# Nanobody variants against methionine--tRNA ligase

The target is methionine--tRNA ligase from Nitrososphaeria.

Target sequence: MSKEVPFEEFSRLDIRIGKIVDAQQIAGSKKLIKLTIDIGGVMKTSVAGIGDNYKPDQLSSKLVAIVTNLKPRKVFGIESEVMILAALDGPNVSILQPDKQVSAGSKVT

Starting nanobody (numbered sequentially, not by an antibody scheme): DVQLQASGGGSVQAGGSLRLSCVASQNIFEKNATGWYRQVPGSQRERVALIYKDSKLYAGSVEGRFTISRDNAKNSIYLQMNNLKPEDSAVYYCRANPEKVYWGQGTQVTVSS

Computed backbone of the complex, before any changes:
């Protein structure tokens, strides 16, 4: 990579572990899932394009890495407040989870 | 397996009130997201209210009129529906989201003008 990012810029991201407490298919989209995520006592909404690889019922109670401090944006008329992190491998999308059990709200470094 | 039993639906005039109840066969409401969804024929079920620990969420169309609550001693959640409108007519389902999703059988709410 010819462009490096200073640690200070990386450290501006607030990355945490969230717990998916509810997931809903978004009407009119096969790929978009509306997630309600516990980030340590506060619930936030994320709209994520993971529907080709996950059904809403499969996501209940899963832990996932999230970025909490991006500017919210509307996706299909829904305000997406946090972004889940996922690995992309061609058509495969896999949400990032902690290897060991940790609490919702745990910091990621 | 967990069983959810929803009740309290019925017919009411616009402006009226109803209280829905959902009883679980096991203690699953205390630590898990639970809520009420509603469905009009031909549409998907849509979330009306969710309770998780001390937090509650409501659909914008019902905020200020509906209140979700939980009684852990009775393994029950409730939906108090005030100032009902014809648009609130639907089958109401309770849902619990532990490691898998459980649904109640539904209870019909009909609001006439």
């Amino acid at each position: 990579m010819s462009k490096e990012v200073p640690f200070e810029e990386f450290s501006r991201l607030d990355i945490r572990i969230g717990k998916i407490v509810d997931a809903q298919q978004i009407a009119g989209s096969k790929k978009l899932i509306k997630l309600t995520i516990d980030i340590g006592g506060v619930m936030k909404t994320s709209v994520a394009g993971i529907g080709d690889n996950y059904k809403p019922d499969q996501l209940s109670s899963k832990l996932v890495a999230i970025v909490t401090n991006l500017k919210p944006r509307k996706v299909f008329g829904i305000e997406s407040e946090v972004m889940i992190l996922a690995a992309l491998d061609g058509p495969n999308v896999s949400i990032l989870q902690p290897d060991k059990q940790v609490s919702a709200g745990s910091k990621v470094t | 397996d967990v069983q959810l039993q929803a009740s309290g639906g019925g017919s009411v005039q616009a402006g009226g009130s109803l209280r829905l109840s959902c009883v679980a066969s096991q203690n699953i409401f205390e630590k898990n997201a639970t809520g009420w969804y509603r469905q009009v024929p031909g549409s998907q079920r849509e979330r009306v209210a969710l309770i998780y620990k001390d937090s509650k969420l409501y659909a914008g169309s019902v905020e200020g009129r509906f209140t979700i609550s939980r009684d852990n001693a009775k393994n029950s959640i409730y939906l108090q529906m005030n100032n009902l409108k014809p648009e609130d007519s639907a089958v109401y389902y309770c849902r619990a989201n532990p490691e898998k999703v459980y649904w109640g059988q539904g209870t019909q709410v009909t609001v006439s003008s």

All structures and changes in binding described here are computed predictions, and none has been checked by experiment.

## p.Leu50Lys and p.Pro98Tyr

Problem: The binder's Leu50, in CDR2, packs against target Asp22, and the backbone of its Pro98, in CDR3, hydrogen-bonds to target Ser61. How do lysine and tyrosine, respectively, compare with this starting incumbent?

Solution: The pair is predicted to be strongly deleterious. No reliable pose emerges, and neither mutation can be blamed individually.

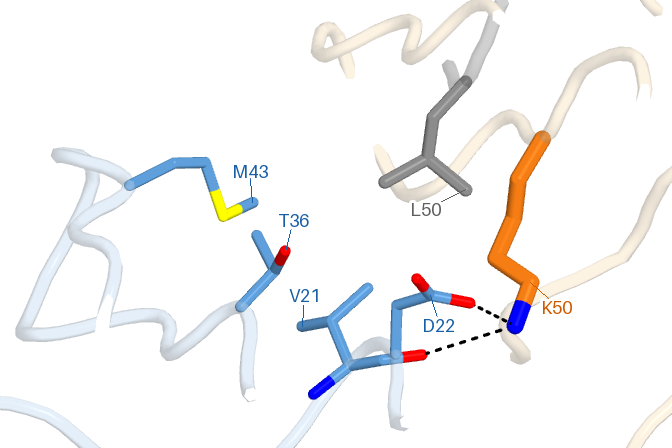
Binder p.Leu50Lys near target Val21, Asp22, Thr36 and Met43, with the old side chain gray, the new one orange and target residues blue. The close-ups each come from a single predicted structure, whose polar contacts are dashed; the text goes by what most predictions agree on, which may be fewer bonds.

## p.Leu50Ile

Problem: What happens if binder Leu50, lying against target Asp22, becomes its isomer isoleucine?

Solution: The predicted effect is strongly negative, and the complex cannot be modelled with confidence. Isoleucine is similarly hydrophobic, so its branching next to the backbone may be the difficulty.

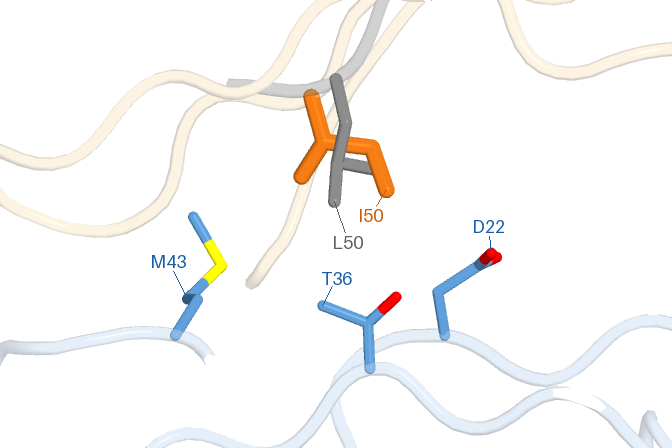
Binder p.Leu50Ile near target Asp22, Thr36 and Met43.

## p.Tyr52Thr and p.Asn97His

Problem: Binder Tyr52 (CDR2) rests on target Val21, Asp38 and Met43 and hydrogen-bonds to Asp38. Binder Asn97 (CDR3) hydrogen-bonds to target Asp22 and the Val21 backbone. Can threonine and histidine stand in?

Solution: This variant is predicted to be strongly deleterious and has no dependable pose. Altering two well-connected residues together may remove too much support.

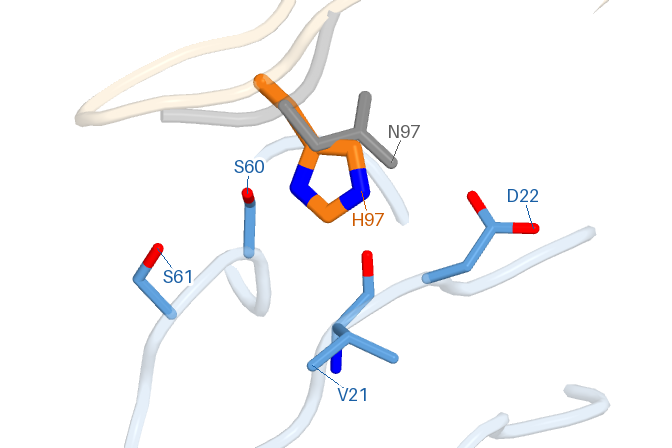
Binder p.Asn97His, laid onto the incumbent's pose, near target Val21, Asp22, Ser60 and Ser61.

## p.Pro98Thr

Problem: Binder Pro98 bonds to target Ser61 through its backbone. What does threonine do here?

Solution: The predicted effect is positive, and this variant becomes the incumbent. The Thr98 backbone hydrogen-bonds to both Ser60 and Ser61 of the target. Removing proline's ring frees an amide hydrogen and loosens the backbone, either of which could help.

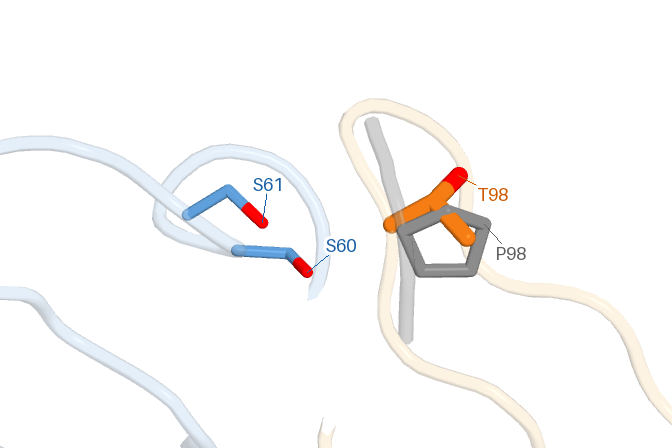
Binder p.Pro98Thr near target Ser60 and Ser61.

## p.Asn97Ala

Problem: Binder Asn97 hydrogen-bonds to target Val21 and Asp22. What follows from trimming it to alanine?

Solution: The mutation is predicted to be deleterious. Ala97 only grazes target Ser60 and Ser61, and binder Thr98 loses its Ser60 bond. Binder Leu50 gains contact with target Met43, but this apparently cannot replace the lost hydrogen bonds.

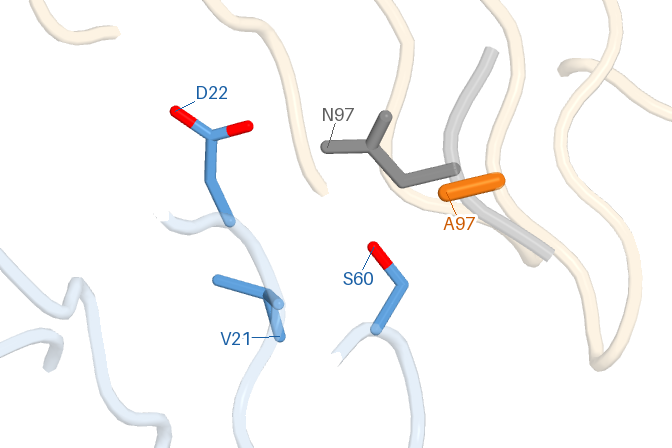
Binder p.Asn97Ala near target Val21, Asp22 and Ser60.

## p.Arg95Lys

Problem: Binder Arg95, in CDR3, forms salt bridges with target Asp22 and Asp57. How does lysine compare?

Solution: Lysine is predicted to be beneficial and joins the incumbent. It gives up Asp57, keeps the Asp22 bridge and hydrogen-bonds to the target's Ala23 backbone. Binder Asn97 also settles against target Val21 and Asp22, suggesting that the smaller charged group permits a closer fit.

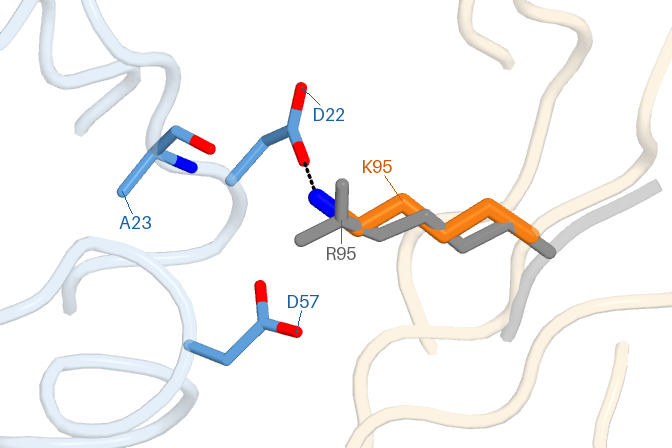
Binder p.Arg95Lys near target Asp22, Ala23 and Asp57.

## p.Leu57Met and p.Val101Asn

Problem: Binder Leu57 (CDR2) contacts target Met43, and binder Val101 (CDR3) contacts target Asp57. What do methionine and asparagine bring?

Solution: Their predicted effect is negative. Met57 keeps the Met43 contact, and Asn101 hydrogen-bonds to target Asp57 and Ser60. However, the bonds from binder Asn97 to target Asp22 and binder Thr98 to target Ser60 disappear, perhaps outweighing these gains.

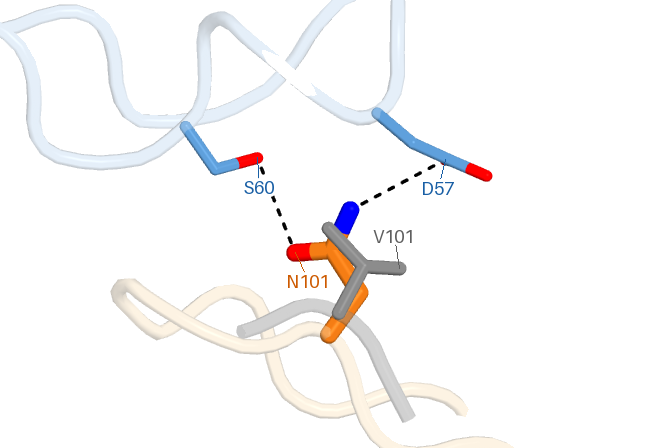
Binder p.Val101Asn near target Asp57 and Ser60.

## p.Ser55Tyr and p.Lys95Arg

Problem: Binder Ser55 (CDR2) brushes target Met43, while binder Lys95 engages target Asp22 and Ala23. How does tyrosine at 55 fare with arginine restored at 95?

Solution: The combination is predicted to be deleterious. Tyr55 lies against target Thr36 and Met43, and Arg95 turns to target Asp57 and Ser60. Both position 95 and binder Tyr37 lose their bonds to Asp22. The reversion plausibly contributes, given the earlier comparison at 95, but tyrosine's share is unknown.

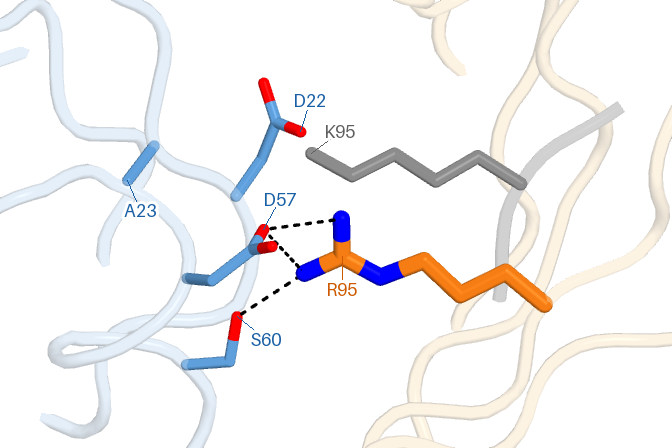
Binder p.Lys95Arg near target Asp22, Ala23, Asp57 and Ser60.

## p.Asn97His

Problem: Binder Asn97 both packs against and hydrogen-bonds to target Val21 and Asp22. What does histidine do on its own?

Solution: The predicted effect is strongly negative. His97 touches target Val21, Asp22 and Ser60 but makes neither hydrogen bond. Together with the alanine result, this suggests that the site depends on asparagine's precisely placed amide.

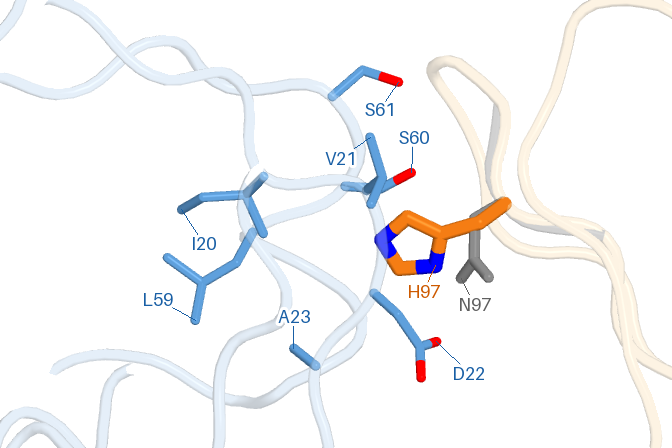
Binder p.Asn97His near target Val21, Asp22, Ala23, Ser60 and Ser61.

## p.Leu50Phe

Problem: Binder Leu50 sits against target Asp22. How does an aromatic ring fare there?

Solution: Phenylalanine is predicted to be neutral, so the incumbent keeps leucine. Phe50 reaches target Val21 and Met43 as well as Asp22, while binder Asn97 stops packing against Asp22. The gain and loss may cancel.

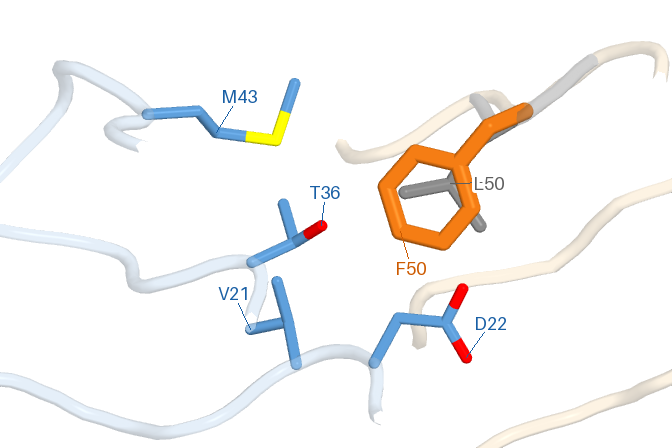
Binder p.Leu50Phe near target Val21, Asp22, Thr36 and Met43.

## p.Leu50Tyr and p.Ser55Leu

Problem: Binder Leu50 contacts target Asp22, and binder Ser55 skims target Met43. What if both grow, to tyrosine and leucine?

Solution: A large negative effect is predicted, with no trustworthy pose. Since phenylalanine is tolerated at 50, the ring alone is an unlikely cause. The added hydroxyl, Leu55 or both could be responsible.

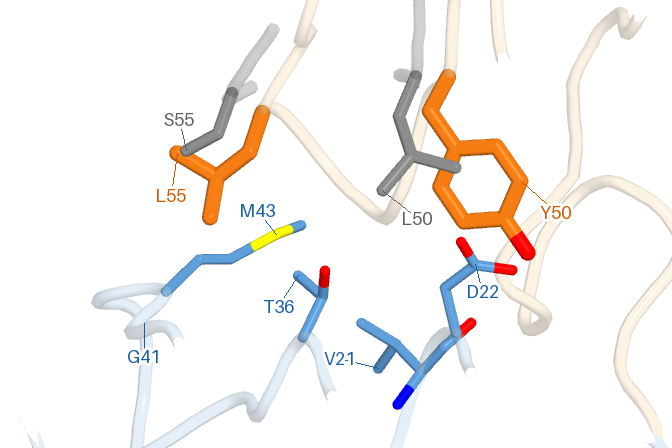
Binder p.Leu50Tyr and p.Ser55Leu near target Val21, Asp22, Thr36, Gly41 and Met43.

## p.Tyr52Gly and p.Val101Ile

Problem: Binder Tyr52 covers target Val21, Asp38 and Met43, and binder Val101 meets target Asp57. What results from glycine at 52 and isoleucine at 101?

Solution: The variant is predicted to be strongly deleterious. The pose shifts, leaving Gly52 with only a faint Met43 contact and Ile101 against target Ser60. Binder Leu50 leaves target Asp22, and binder Lys53 loses its salt bridge to target Asp38. Losing the ring probably unseats CDR2, though the two mutations are not separated here.

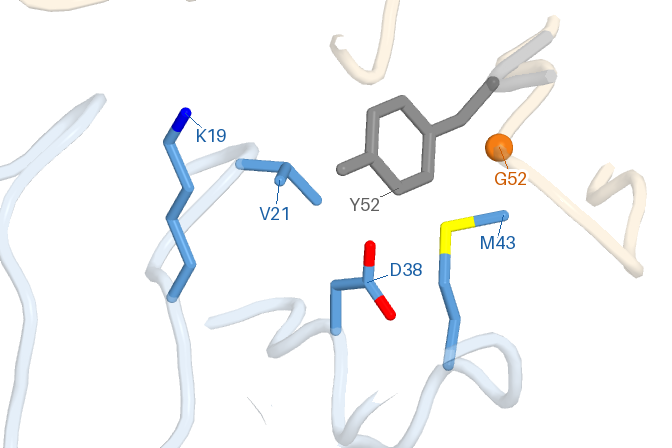
Binder p.Tyr52Gly near target Lys19, Val21, Asp38 and Met43.

## p.Ala33Gly and p.Val101Ile

Problem: Binder Ala33, in CDR1, presses on target Val21, and binder Val101 on target Asp57. What if the first shrinks to glycine and the second grows to isoleucine?

Solution: The pair is predicted to be beneficial, and both mutations enter the incumbent. Gly33 hardly meets Val21, while Ile101 spreads over target Pro56, Asp57 and Ser60 and adds a backbone hydrogen bond to Asp57. Binder Leu50 gains target Thr36, although binder Tyr52 and Lys53 lose their polar links to target Asp38. Better packing may explain the gain, but neither mutation earns the credit alone.

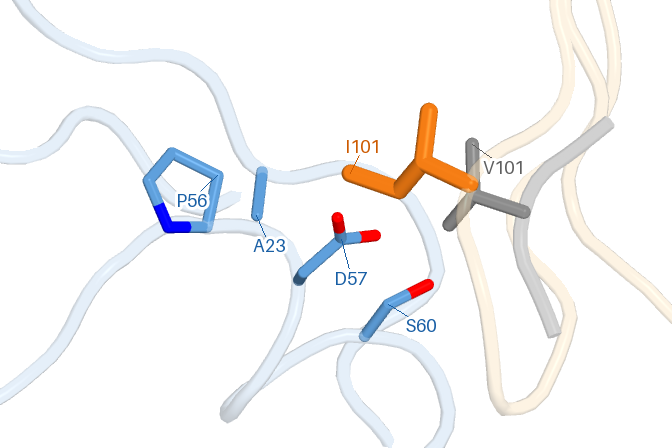
Binder p.Val101Ile near target Ala23, Pro56, Asp57 and Ser60.

## p.Ser55Leu

Problem: In the current incumbent, binder Ser55 hydrogen-bonds to the target's Gly41 backbone and packs against Met43. What does leucine do alone?

Solution: Its predicted effect is strongly negative. Leu55 retains the Met43 contact but has no hydroxyl for Gly41, which likely accounts for some of the cost.

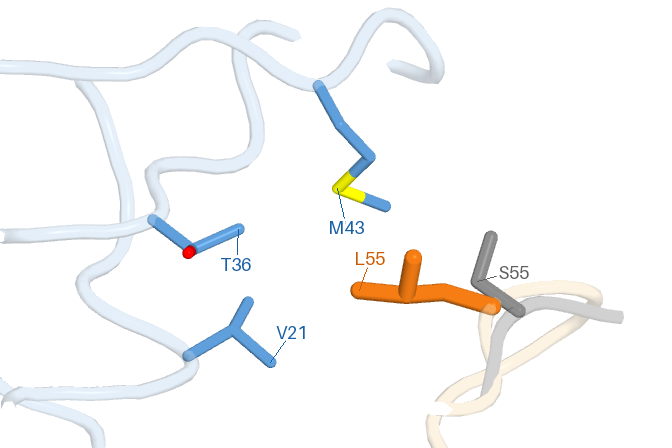
Binder p.Ser55Leu, with the old binder laid onto the new pose, near target Val21, Thr36 and Met43.

## p.Glu99Gln

Problem: Binder Glu99, in CDR3, lightly touches target Asp57, Ser60 and Ser61. Does removing its charge matter?

Solution: The mutation is predicted to be neutral and is not retained. Gln99 stays equally peripheral, and binder Asn97 gains a backbone bond to target Ser60. The charge seems to matter little.

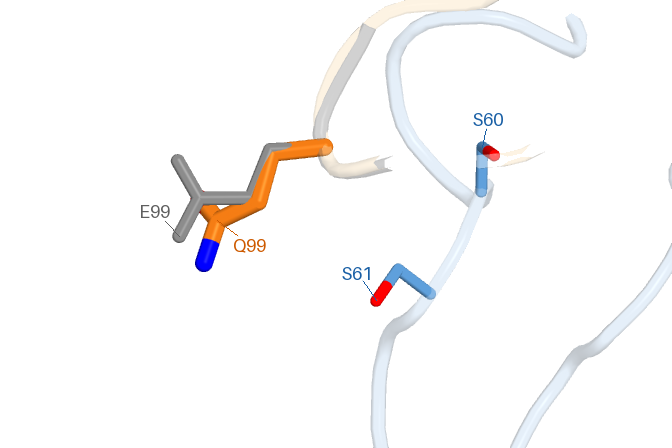
Binder p.Glu99Gln near target Ser60 and Ser61.

## p.Gly33Ser

Problem: Binder Gly33 is just within reach of target Val21. What does serine change?

Solution: Serine is predicted to be strongly deleterious, and no convincing pose is found. Glycine and alanine both fit here, so a hydroxyl may be too large or too polar beside Val21.

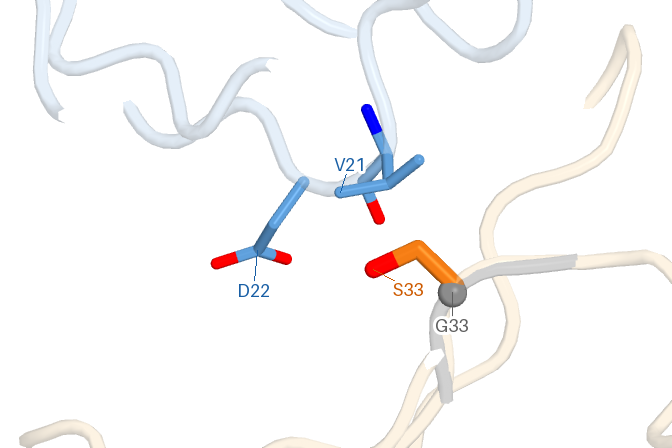
Binder p.Gly33Ser, laid onto the incumbent's pose, near target Val21 and Asp22.

## p.Thr98Asn and p.Ile101Ser

Problem: The backbone of binder Thr98 bonds to target Ser60, and binder Ile101 covers target Pro56, Asp57 and Ser60. How do asparagine and serine compare?

Solution: The predicted effect is strongly negative. The Asn98 backbone bonds to target Ser61 instead. Ser101 hydrogen-bonds to Asp57 and Ser60 but no longer reaches Pro56. Even with the polar links to target Asp38 restored, the new bonds seem a poor exchange for hydrophobic packing, although Asn98 may share the blame.

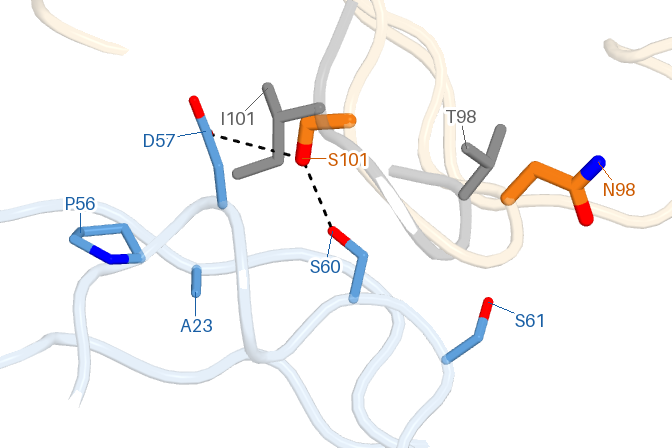
Binder p.Thr98Asn and p.Ile101Ser near target Ala23, Pro56, Asp57, Ser60 and Ser61.

## p.Leu50Ser

Problem: Binder Leu50 now contacts target Asp22, Thr36 and Met43. What happens with a small polar residue?

Solution: The mutation is predicted to be deleterious. Ser50 scarcely reaches Met43, and the salt bridge from binder Arg47 to Asp22 is lost. Leucine's bulk probably fills this space and steadies the neighboring bridge.

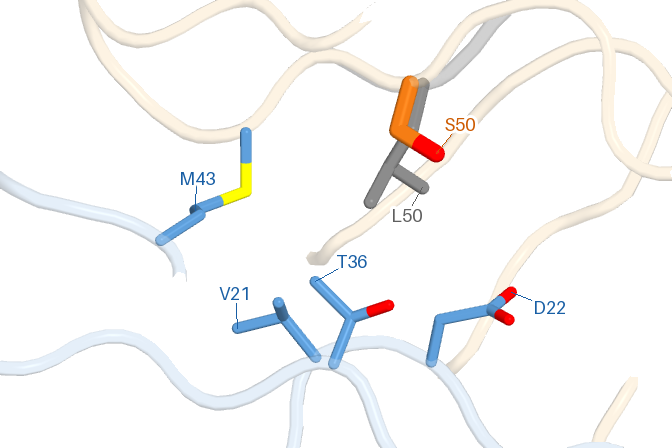
Binder p.Leu50Ser near target Val21, Asp22, Thr36 and Met43.

## p.Leu50Ser and p.Glu99Asp

Problem: Binder Leu50 lies on target Asp22, Thr36 and Met43, and binder Glu99 skirts target Asp57, Ser60 and Ser61. What do serine and aspartate do together?

Solution: A large negative effect is predicted. Ser50 again loses packing, binder Arg47 loses its bridge, and Asp99 remains marginal. The drop exceeds that for serine alone, implicating aspartate, but the contacts do not explain why.

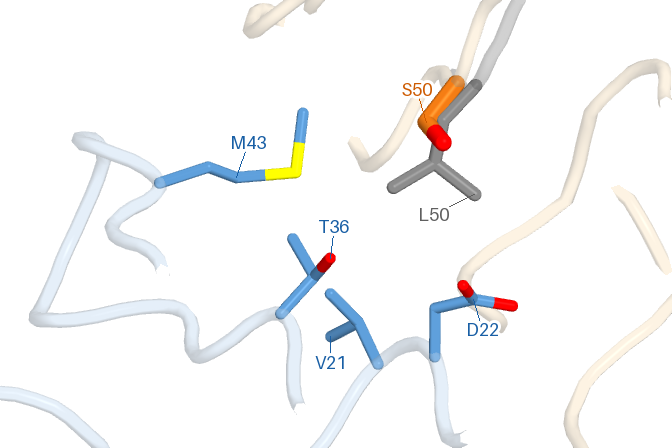
Binder p.Leu50Ser near target Val21, Asp22, Thr36 and Met43.

## The final design

The best design carries p.Ala33Gly, p.Arg95Lys, p.Pro98Thr and p.Val101Ile. It is predicted to be a large improvement on the start, with a confidently modelled interface.

Final sequence: DVQLQASGGGSVQAGGSLRLSCVASQNIFEKNGTGWYRQVPGSQRERVALIYKDSKLYAGSVEGRFTISRDNAKNSIYLQMNNLKPEDSAVYYCKANTEKIYWGQGTQVTVSS

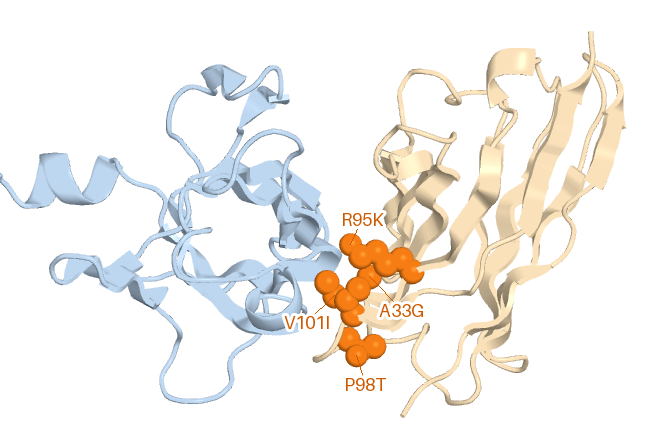
The whole final complex, with the target pale blue, the binder pale orange and side chains that differ from the start as orange spheres.

## What this target wants from a binder

The predictions favor a polar network centered on target Asp22. Binder Lys95 and framework Arg47 supply salt bridges, while Asn97 and framework Tyr37 supply hydrogen bonds. Lysine is preferred to arginine at 95, and asparagine to alanine or histidine at 97.

Around target Val21, Thr36 and Met43, they favor well-shaped packing: leucine or phenylalanine at binder position 50 and, probably, the ring of Tyr52. Binder Ser55 adds a hydroxyl for the target's Gly41 backbone. Position 33 does best small and without a hydroxyl.

At target Pro56, Asp57 and Ser60, the favored design offers hydrophobic Ile101, tested only alongside other mutations, and a backbone bond from Thr98. Binder position 99 accepts glutamate or glutamine.

The predictions disfavor isoleucine or serine at binder position 50, leucine at 55, serine at 33 and, less certainly, aspartate at 99. Variants that shrink Tyr52 or make position 101 polar also fare poorly, though each carries a second mutation.